Mutating a minibinder against an Oxyuridae phosphatidylethanolamine-binding protein

The target is phosphatidylethanolamine-binding protein from Oxyuridae.

Target sequence: MSVAASFEIHRITPEIVPIAPIKLLTVTFDNNVQVFRGNLLSPAVVKNKPTVTWDIDYDSYYTLIMIDPDVPSKANPEFRETLHWLVINIPIDEVSKGDLIADFLPSNPSPKTGLHRYVFLLYKQKRKLSNIQPISFEERKCWHAARFAGQNGLGNPIAGNFYQVLL

Starting binder sequence: QRSFREKLREILNENERQQRIVREALREVRNRAGDDGEDDGDSAEEIKAELKDQAVIIREEFREELEDLMAELQ

Folding the sequences together gives this model.
Amino acid sequence: MSVAASFEIHRITPEIVPIAPIKLLTVTFDNNVQVFRGNLLSPAVVKNKPTVTWDIDYDSYYTLIMIDPDVPSKANPEFRETLHWLVINIPIDEVSKGDLIADFLPSNPSPKTGLHRYVFLLYKQKRKLSNIQPISFEERKCWHAARFAGQNGLGNPIAGNFYQVLL
Amino acid sequence: QRSFREKLREILNENERQQRIVREALREVRNRAGDDGEDDGDSAEEIKAELKDQAVIIREEFREELEDLMAELQ
Repeated sequence: MSVAASFEIHRITPEIVPIAPIKLLTVTFDNNVQVFRGNLLSPAVVKNKPTVTWDIDYDSYYTLIMIDPDVPSKANPEFRETLHWLVINIPIDEVSKGDLIADFLPSNPSPKTGLHRYVFLLYKQKRKLSNIQPISFEERKCWHAARFAGQNGLGNPIAGNFYQVLL
Repeated sequence: QRSFREKLREILNENERQQRIVREALREVRNRAGDDGEDDGDSAEEIKAELKDQAVIIREEFREELEDLMAELQ
């Protein structure tokens, strides 16, 4: 099954991400635990920043976005989406060398809110982005990955992945 | 051939692993409701419904993985 089919079956596309990514993004947490198309992981496993890699184009910059659309819960997503990580101008696949707009916020849903999907989206930039300011904690709420991508000419995500956490 | 059999084994093992995780999550939700009594009943029912939907999704993904693998054989 493709990553795009998984985004559709899990109702991430078209509701949250209008066009699903074609390629699977490699996301690895501590102890070599891999994200894989909606697998259920514990908060302890995903508490530290993961390693993210992808197939690169040497003369391109990339944007990495991580969101939780299920805020406050999947059943009642009144504040969709929470921005968990945003790095722009990433050279090759070296995320640490990109411009940090919002630092990694751990996957730690509020108690008894049910399943949360944590979605990673990778975009290939057409050019280096400028005039994007770091985001405060309060600005992470009601954030919209698709709007950000449209405003910055990012097109559709080229790679993606997601996992789920049950509080 | 042997690559096919390895792929099939991986698909079967991953499906069983995901189904086990859902069953354990359902058990944990039931145990919370028992610990906290009546106030968590309605919330627990919503979370159980989400987990049952997840079980349906896992079965659909498994079927699609098997169909894709069988198509490679043809």

All structures and outcomes described here are computed predictions that have not been verified by experiment.

The predicted effect of L51R on binding is negative. Leu51, in the binder's second helix, rests against target Leu115, and with arginine in its place the binder has no reliable modelled position. A charged group is probably hard to accommodate against this nonpolar surface. The starting sequence remains the working design.

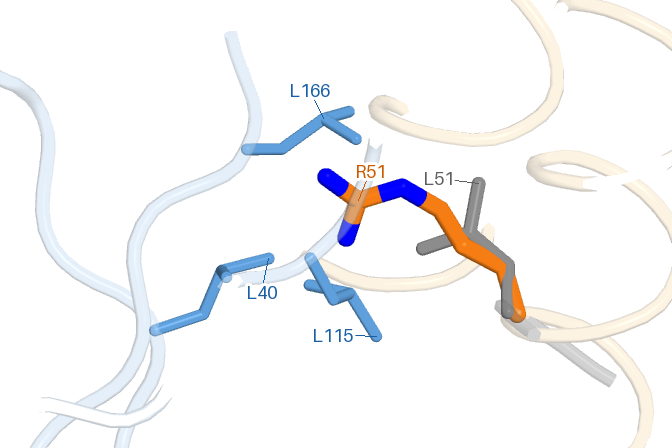
L51R laid onto the earlier pose, with the old side chain in gray, the new one in orange, and target Leu40, Leu115 and Leu166 in blue. Here and below, any dashes link polar atoms that lie close in one sampled model; the text goes by what most predictions agree on, which may be fewer bonds.

Put simply, R17Q, I47L and E60P together are expected to make the binder stick less tightly. Beforehand, binder Ile47 lies against target Lys112 and Gly114, while binder Arg17 and Glu60 graze target Asn39 and Ile9, respectively. The variant cannot be placed with confidence and is dropped. Proline is a plausible culprit because it interrupts a helix's backbone hydrogen bonds, but the mutations cannot be judged separately.

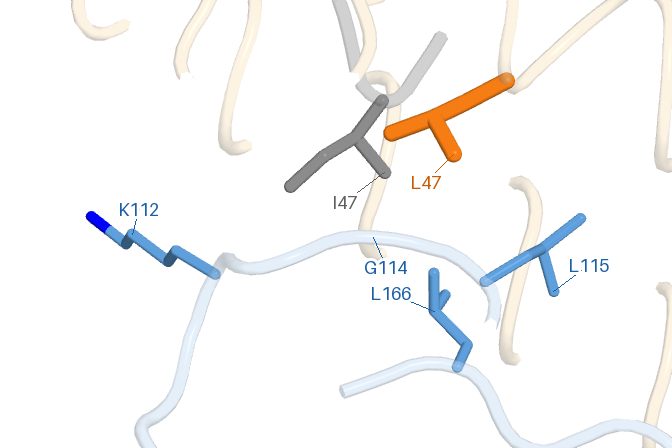
I47L with target Lys112, Gly114, Leu115 and Leu166.

For A25R, I47Y and L51F, the predicted binding verdict is unfavorable. Binder Ala25 sits at the edge of target Leu40 and Leu166, and binder Ile47 and Leu51 meet the target stretch from Lys112 to Leu115. Every replacement is bulkier, so crowding is a reasonable guess, although there is no trustworthy new pose to check it against. The working design is unchanged.

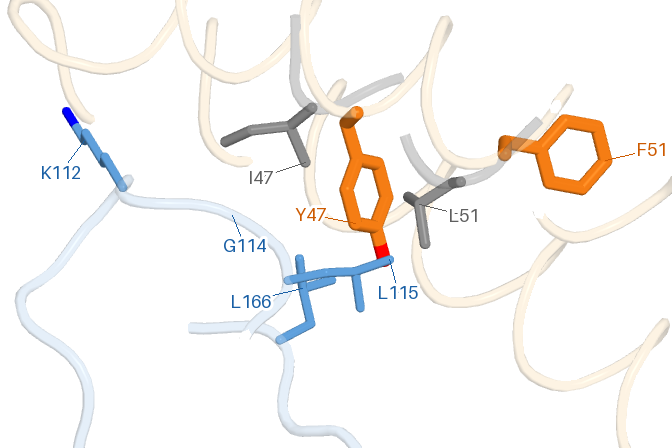
I47Y and L51F laid onto the earlier pose, with target Lys112, Gly114, Leu115 and Leu166.

The sequence containing I21A is predicted to bind the target far more tightly. Position 21, in the binder's first helix, contacts target Leu40 as either isoleucine or alanine. With alanine, however, the binder shifts, and its loop residue Asp42 gains hydrogen bonds to target Ser73 and the backbone of target Ala75. The smaller side chain may let the binder settle into a better fit, which would explain how trimming one residue changes contacts elsewhere. This variant becomes the working design.

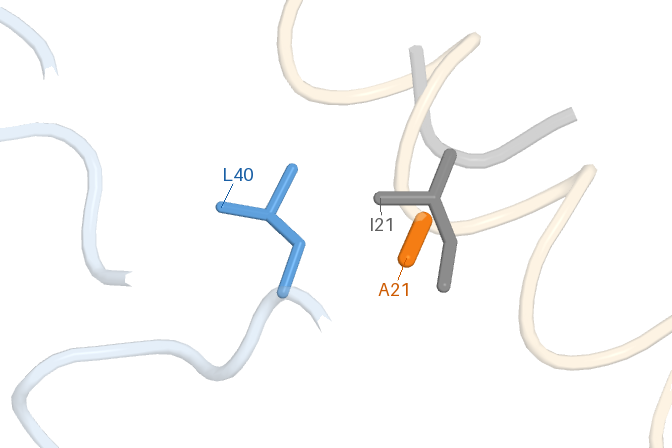
I21A with target Leu40.

The computed effect of E65D on binding is positive. Glu65, in the binder's second helix, only brushes target Phe36, whereas Asp65 forms a salt bridge with target Arg37 and a hydrogen bond to the backbone of target Met1. Aspartate carries the same charge on a shorter side chain, which seems to position it better. Neighboring contacts also change: binder Glu61 trades its salt bridge with target Arg37 for a hydrogen bond to target Ser6, and binder Glu64 loses its bond to target Met1. E65D is carried forward.

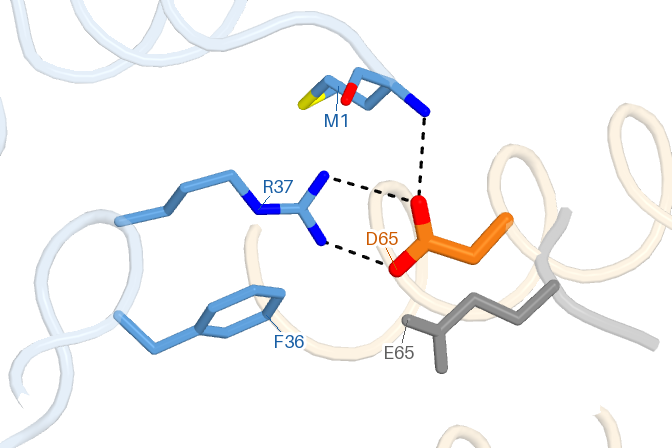
E65D with target Met1, Phe36 and Arg37.

In plain terms, V22E is predicted to loosen the binder's hold. This first-helix position makes only glancing contact with target Leu40 before and after, while binder Gln54 loses its hydrogen bond to the backbone of target Gly38 and gains one to target His10. A negative charge beside a leucine may be costly, but these mixed changes do not settle the cause. Valine stays.

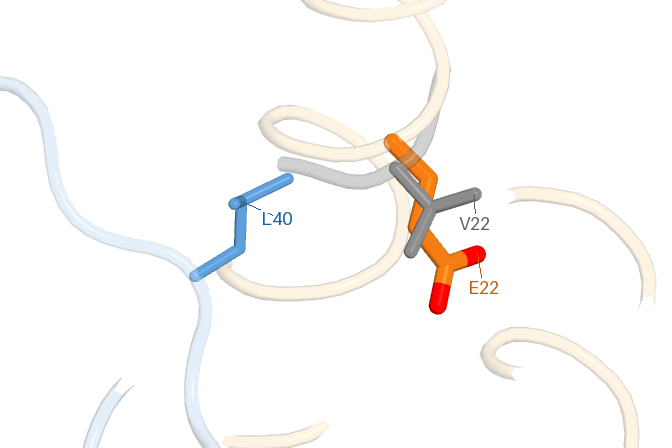
V22E with target Leu40.

Looking at Q54Y, the modelled binding verdict is neutral. Gln54, in the binder's second helix, hydrogen-bonds to target Gln164 and the backbone of target Gly38. Tyrosine gives up the Gln164 bond but keeps the other, lies against target His10 and Leu40, and bonds to the Leu40 backbone. Meanwhile, binder Asp42 loses its hold on target Ala75. The gains and losses may cancel, and the variant is not adopted.

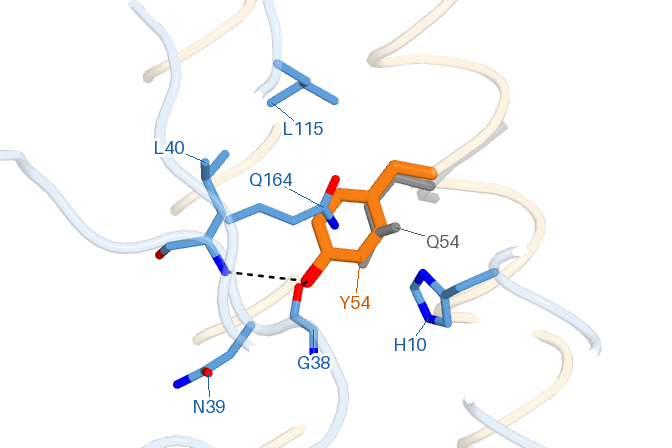
Q54Y with target His10, Gly38, Asn39, Leu40, Leu115 and Gln164.

The sequence containing R32P is expected to bind more loosely. Although binder Arg32 sits near the like charge of target Lys112, it lies against that side chain and hydrogen-bonds to the backbone of target Leu167. Proline makes no lasting contact, and binder Glu28 and Asp42 also lose interactions. The cost probably reflects the missing arginine, distortion of the first helix, or both. Arg32 is retained.

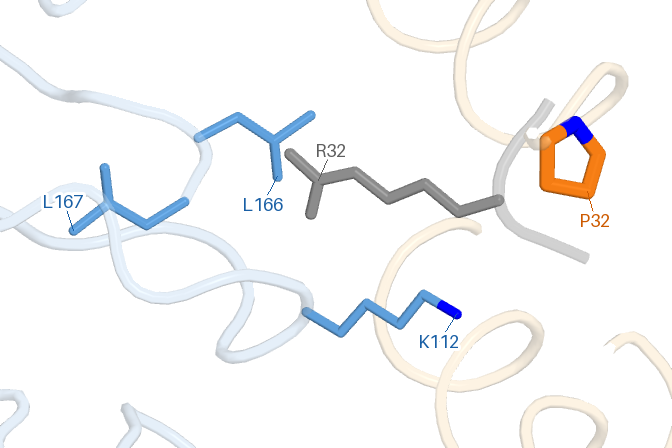
R32P with target Lys112, Leu166 and Leu167.

The predicted effect of G34A on binding is neutral. Neither residue at this first-helix position keeps in contact with the target. Alanine generally favors a helix more than glycine does, but that brings no evident binding benefit here, so the working design keeps glycine.

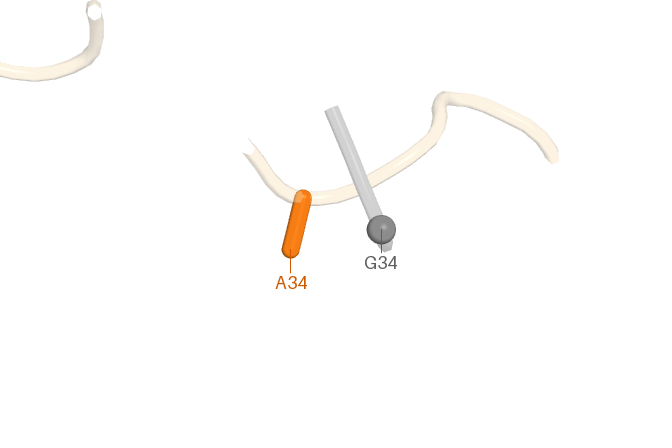
G34A, with no target residue near enough to be drawn.

Put simply, L51I is predicted to leave the binder sticking about as before. In the working design, binder Leu51 now just skims target Leu40. Isoleucine nestles against target Leu115 and Leu166, while binder Asp42 exchanges its contacts with target Ala75 for a hydrogen bond to target Asn76. The position appears to tolerate another nonpolar residue of the same size, but the extra packing brings no net gain. Leucine stays.

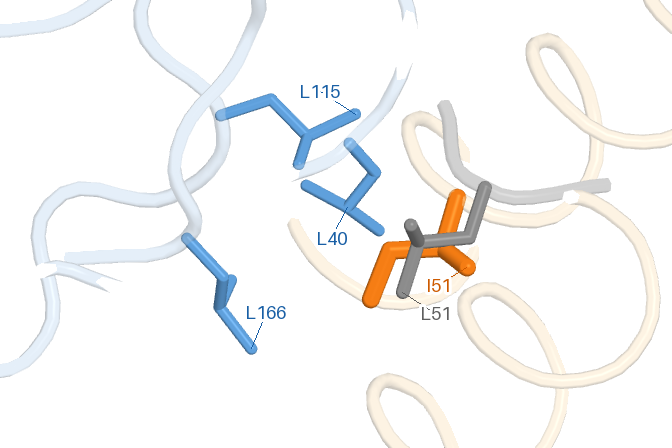
L51I with target Leu40, Leu115 and Leu166.

Taking V29E, Q54E and E61D together, the computed binding verdict is strongly unfavorable. Val29, in the binder's first helix, rests on target Leu166, and glutamate loses that contact. Binder Glu54 still bonds to target Gln164 but no longer to the Gly38 backbone, perhaps because a carboxylate cannot donate a hydrogen bond as glutamine can. Binder Glu61 had contacted target Met1 and bonded to Ser6, whereas the shorter Asp61 only grazes the surface. Any of these losses could contribute, and the variant is discarded.

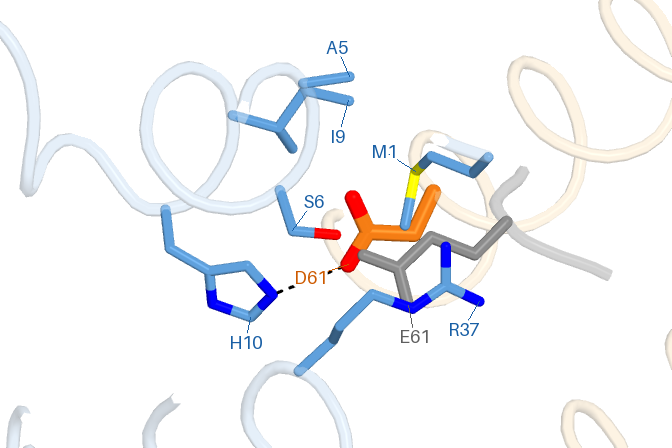
E61D with target Met1, Ala5, Ser6, Ile9, His10 and Arg37.

The sequence containing Q18K, E50Q and Q54Y is predicted to bind more tightly. In the binder's first helix, Lys18 keeps glutamine's contact with target Asn39 and adds hydrogen bonds to the backbone of target Phe36 and Arg37, despite the arginine's positive charge. In the second helix, binder Gln50 keeps glutamate's contact with target Lys74, and also meets target Leu115 and bonds to its backbone. Binder Tyr54 lies against target His10 and Gly38, preserving the Gly38 backbone bond but losing the one to Gln164.

Lysine, glutamine and tyrosine can all donate hydrogen bonds, which may suit the exposed target backbone. Since Q54Y alone is neutral, the gain probably needs at least one of its companions, although their shares are unknown. All three enter the working design.

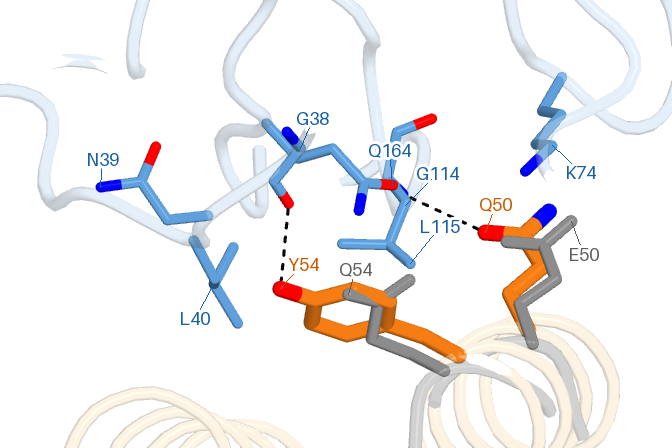
Q54Y and E50Q with target Gly38, Asn39, Leu40, Lys74, Gly114, Leu115 and Gln164.

The modelled effect of E46Y, Q50L and E61M on binding is strongly negative. All three lie in the binder's second helix. Position 46 loses its contact with target Ala75. Leu50 meets target Gly114 instead of Lys74 and Leu115, and its side chain cannot form a hydrogen bond. Met61 touches target Ser6, Ile9 and Arg37 but forfeits the salt bridge to Arg37 that Glu61 makes in the current working design. The whole binder shifts, loosening contacts along its first helix. Nonpolar packing seems a poor substitute for these polar interactions, though no single mutation can be blamed. None is kept.

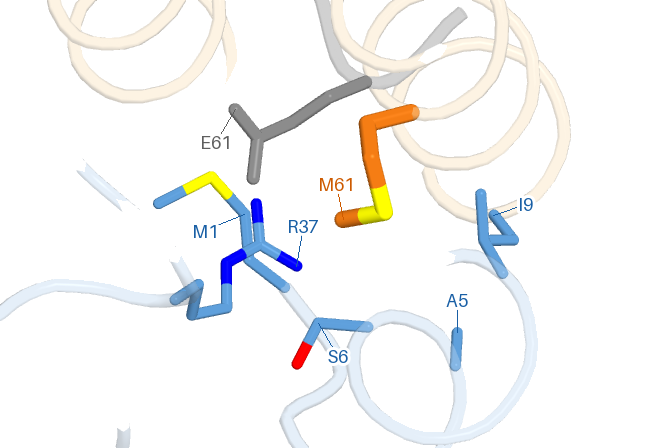
E61M with target Met1, Ala5, Ser6, Ile9 and Arg37.

In short, Q50E, I57Q and D65Y are expected to make the binder stick less tightly. Binder Glu50 preserves the contacts of Gln50, and binder Gln57 stays against target Ile9 and His10 while adding hydrogen bonds to them. Binder Tyr65 rests on target Met1 but loses aspartate's backbone bond there and its salt bridge to target Arg37. That loss is the most visible explanation, although the charge at 50 or the polarity at 57 could also matter. The working design stands.

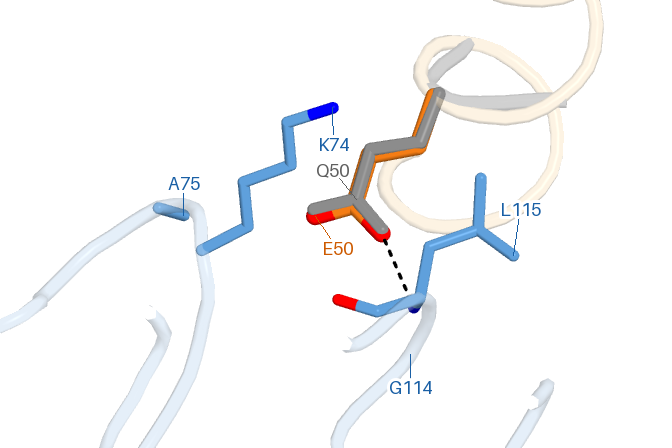
Q50E with target Lys74, Ala75, Gly114 and Leu115.

Looking at I57L, the predicted binding verdict is neutral. Both side chains reach from the binder's second helix to target Ile9 and His10, suggesting that this patch accepts either branching pattern. Isoleucine is retained.

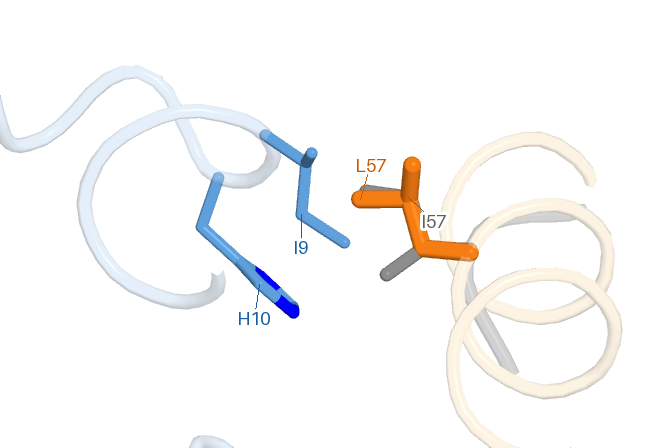
I57L with target Ile9 and His10.

The best design overall carries Q18K, I21A, E50Q, Q54Y and E65D. It is predicted to bind far better than the starting sequence, and its interface is modelled with confidence.

Final binder sequence: QRSFREKLREILNENERKQRAVREALREVRNRAGDDGEDDGDSAEEIKAQLKDYAVIIREEFREDLEDLMAELQ

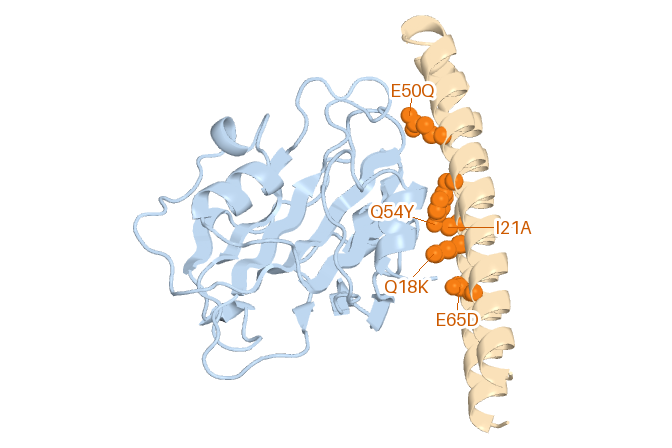
The whole final complex, with the target in pale blue, the binder in pale orange, and side chains that differ from the start as orange spheres.

Along the binder's first helix, the predictions favor a small side chain at 21 against target Leu40, where alanine gives the largest improvement. They also favor keeping valine at 22 and an arginine at 32 that reaches the backbone of target Leu167. Along the second helix, leucine or isoleucine suits both position 51, near target Leu115, and position 57, against target Ile9 and His10.

Around these nonpolar contacts, the predictions favor polar groups of suitable reach. Facing target Met1 and Arg37, aspartate is preferred over glutamate at binder position 65, while glutamate appears preferable at 61, a position changed only in combinations. Binder Lys18, Gln50 and Tyr54 are favored as a set, hydrogen-bonding to the target backbone from Phe36 to Gly38 and at Leu115.

The predictions disfavor arginine at binder position 51, glutamate at 22 and proline within the helices. With less certainty about the individual causes, they also argue against enlarging 25, 47 and 51 together, placing an acid at 29 opposite target Leu166, or exchanging the acids that face target Arg37 for uncharged, bulkier side chains.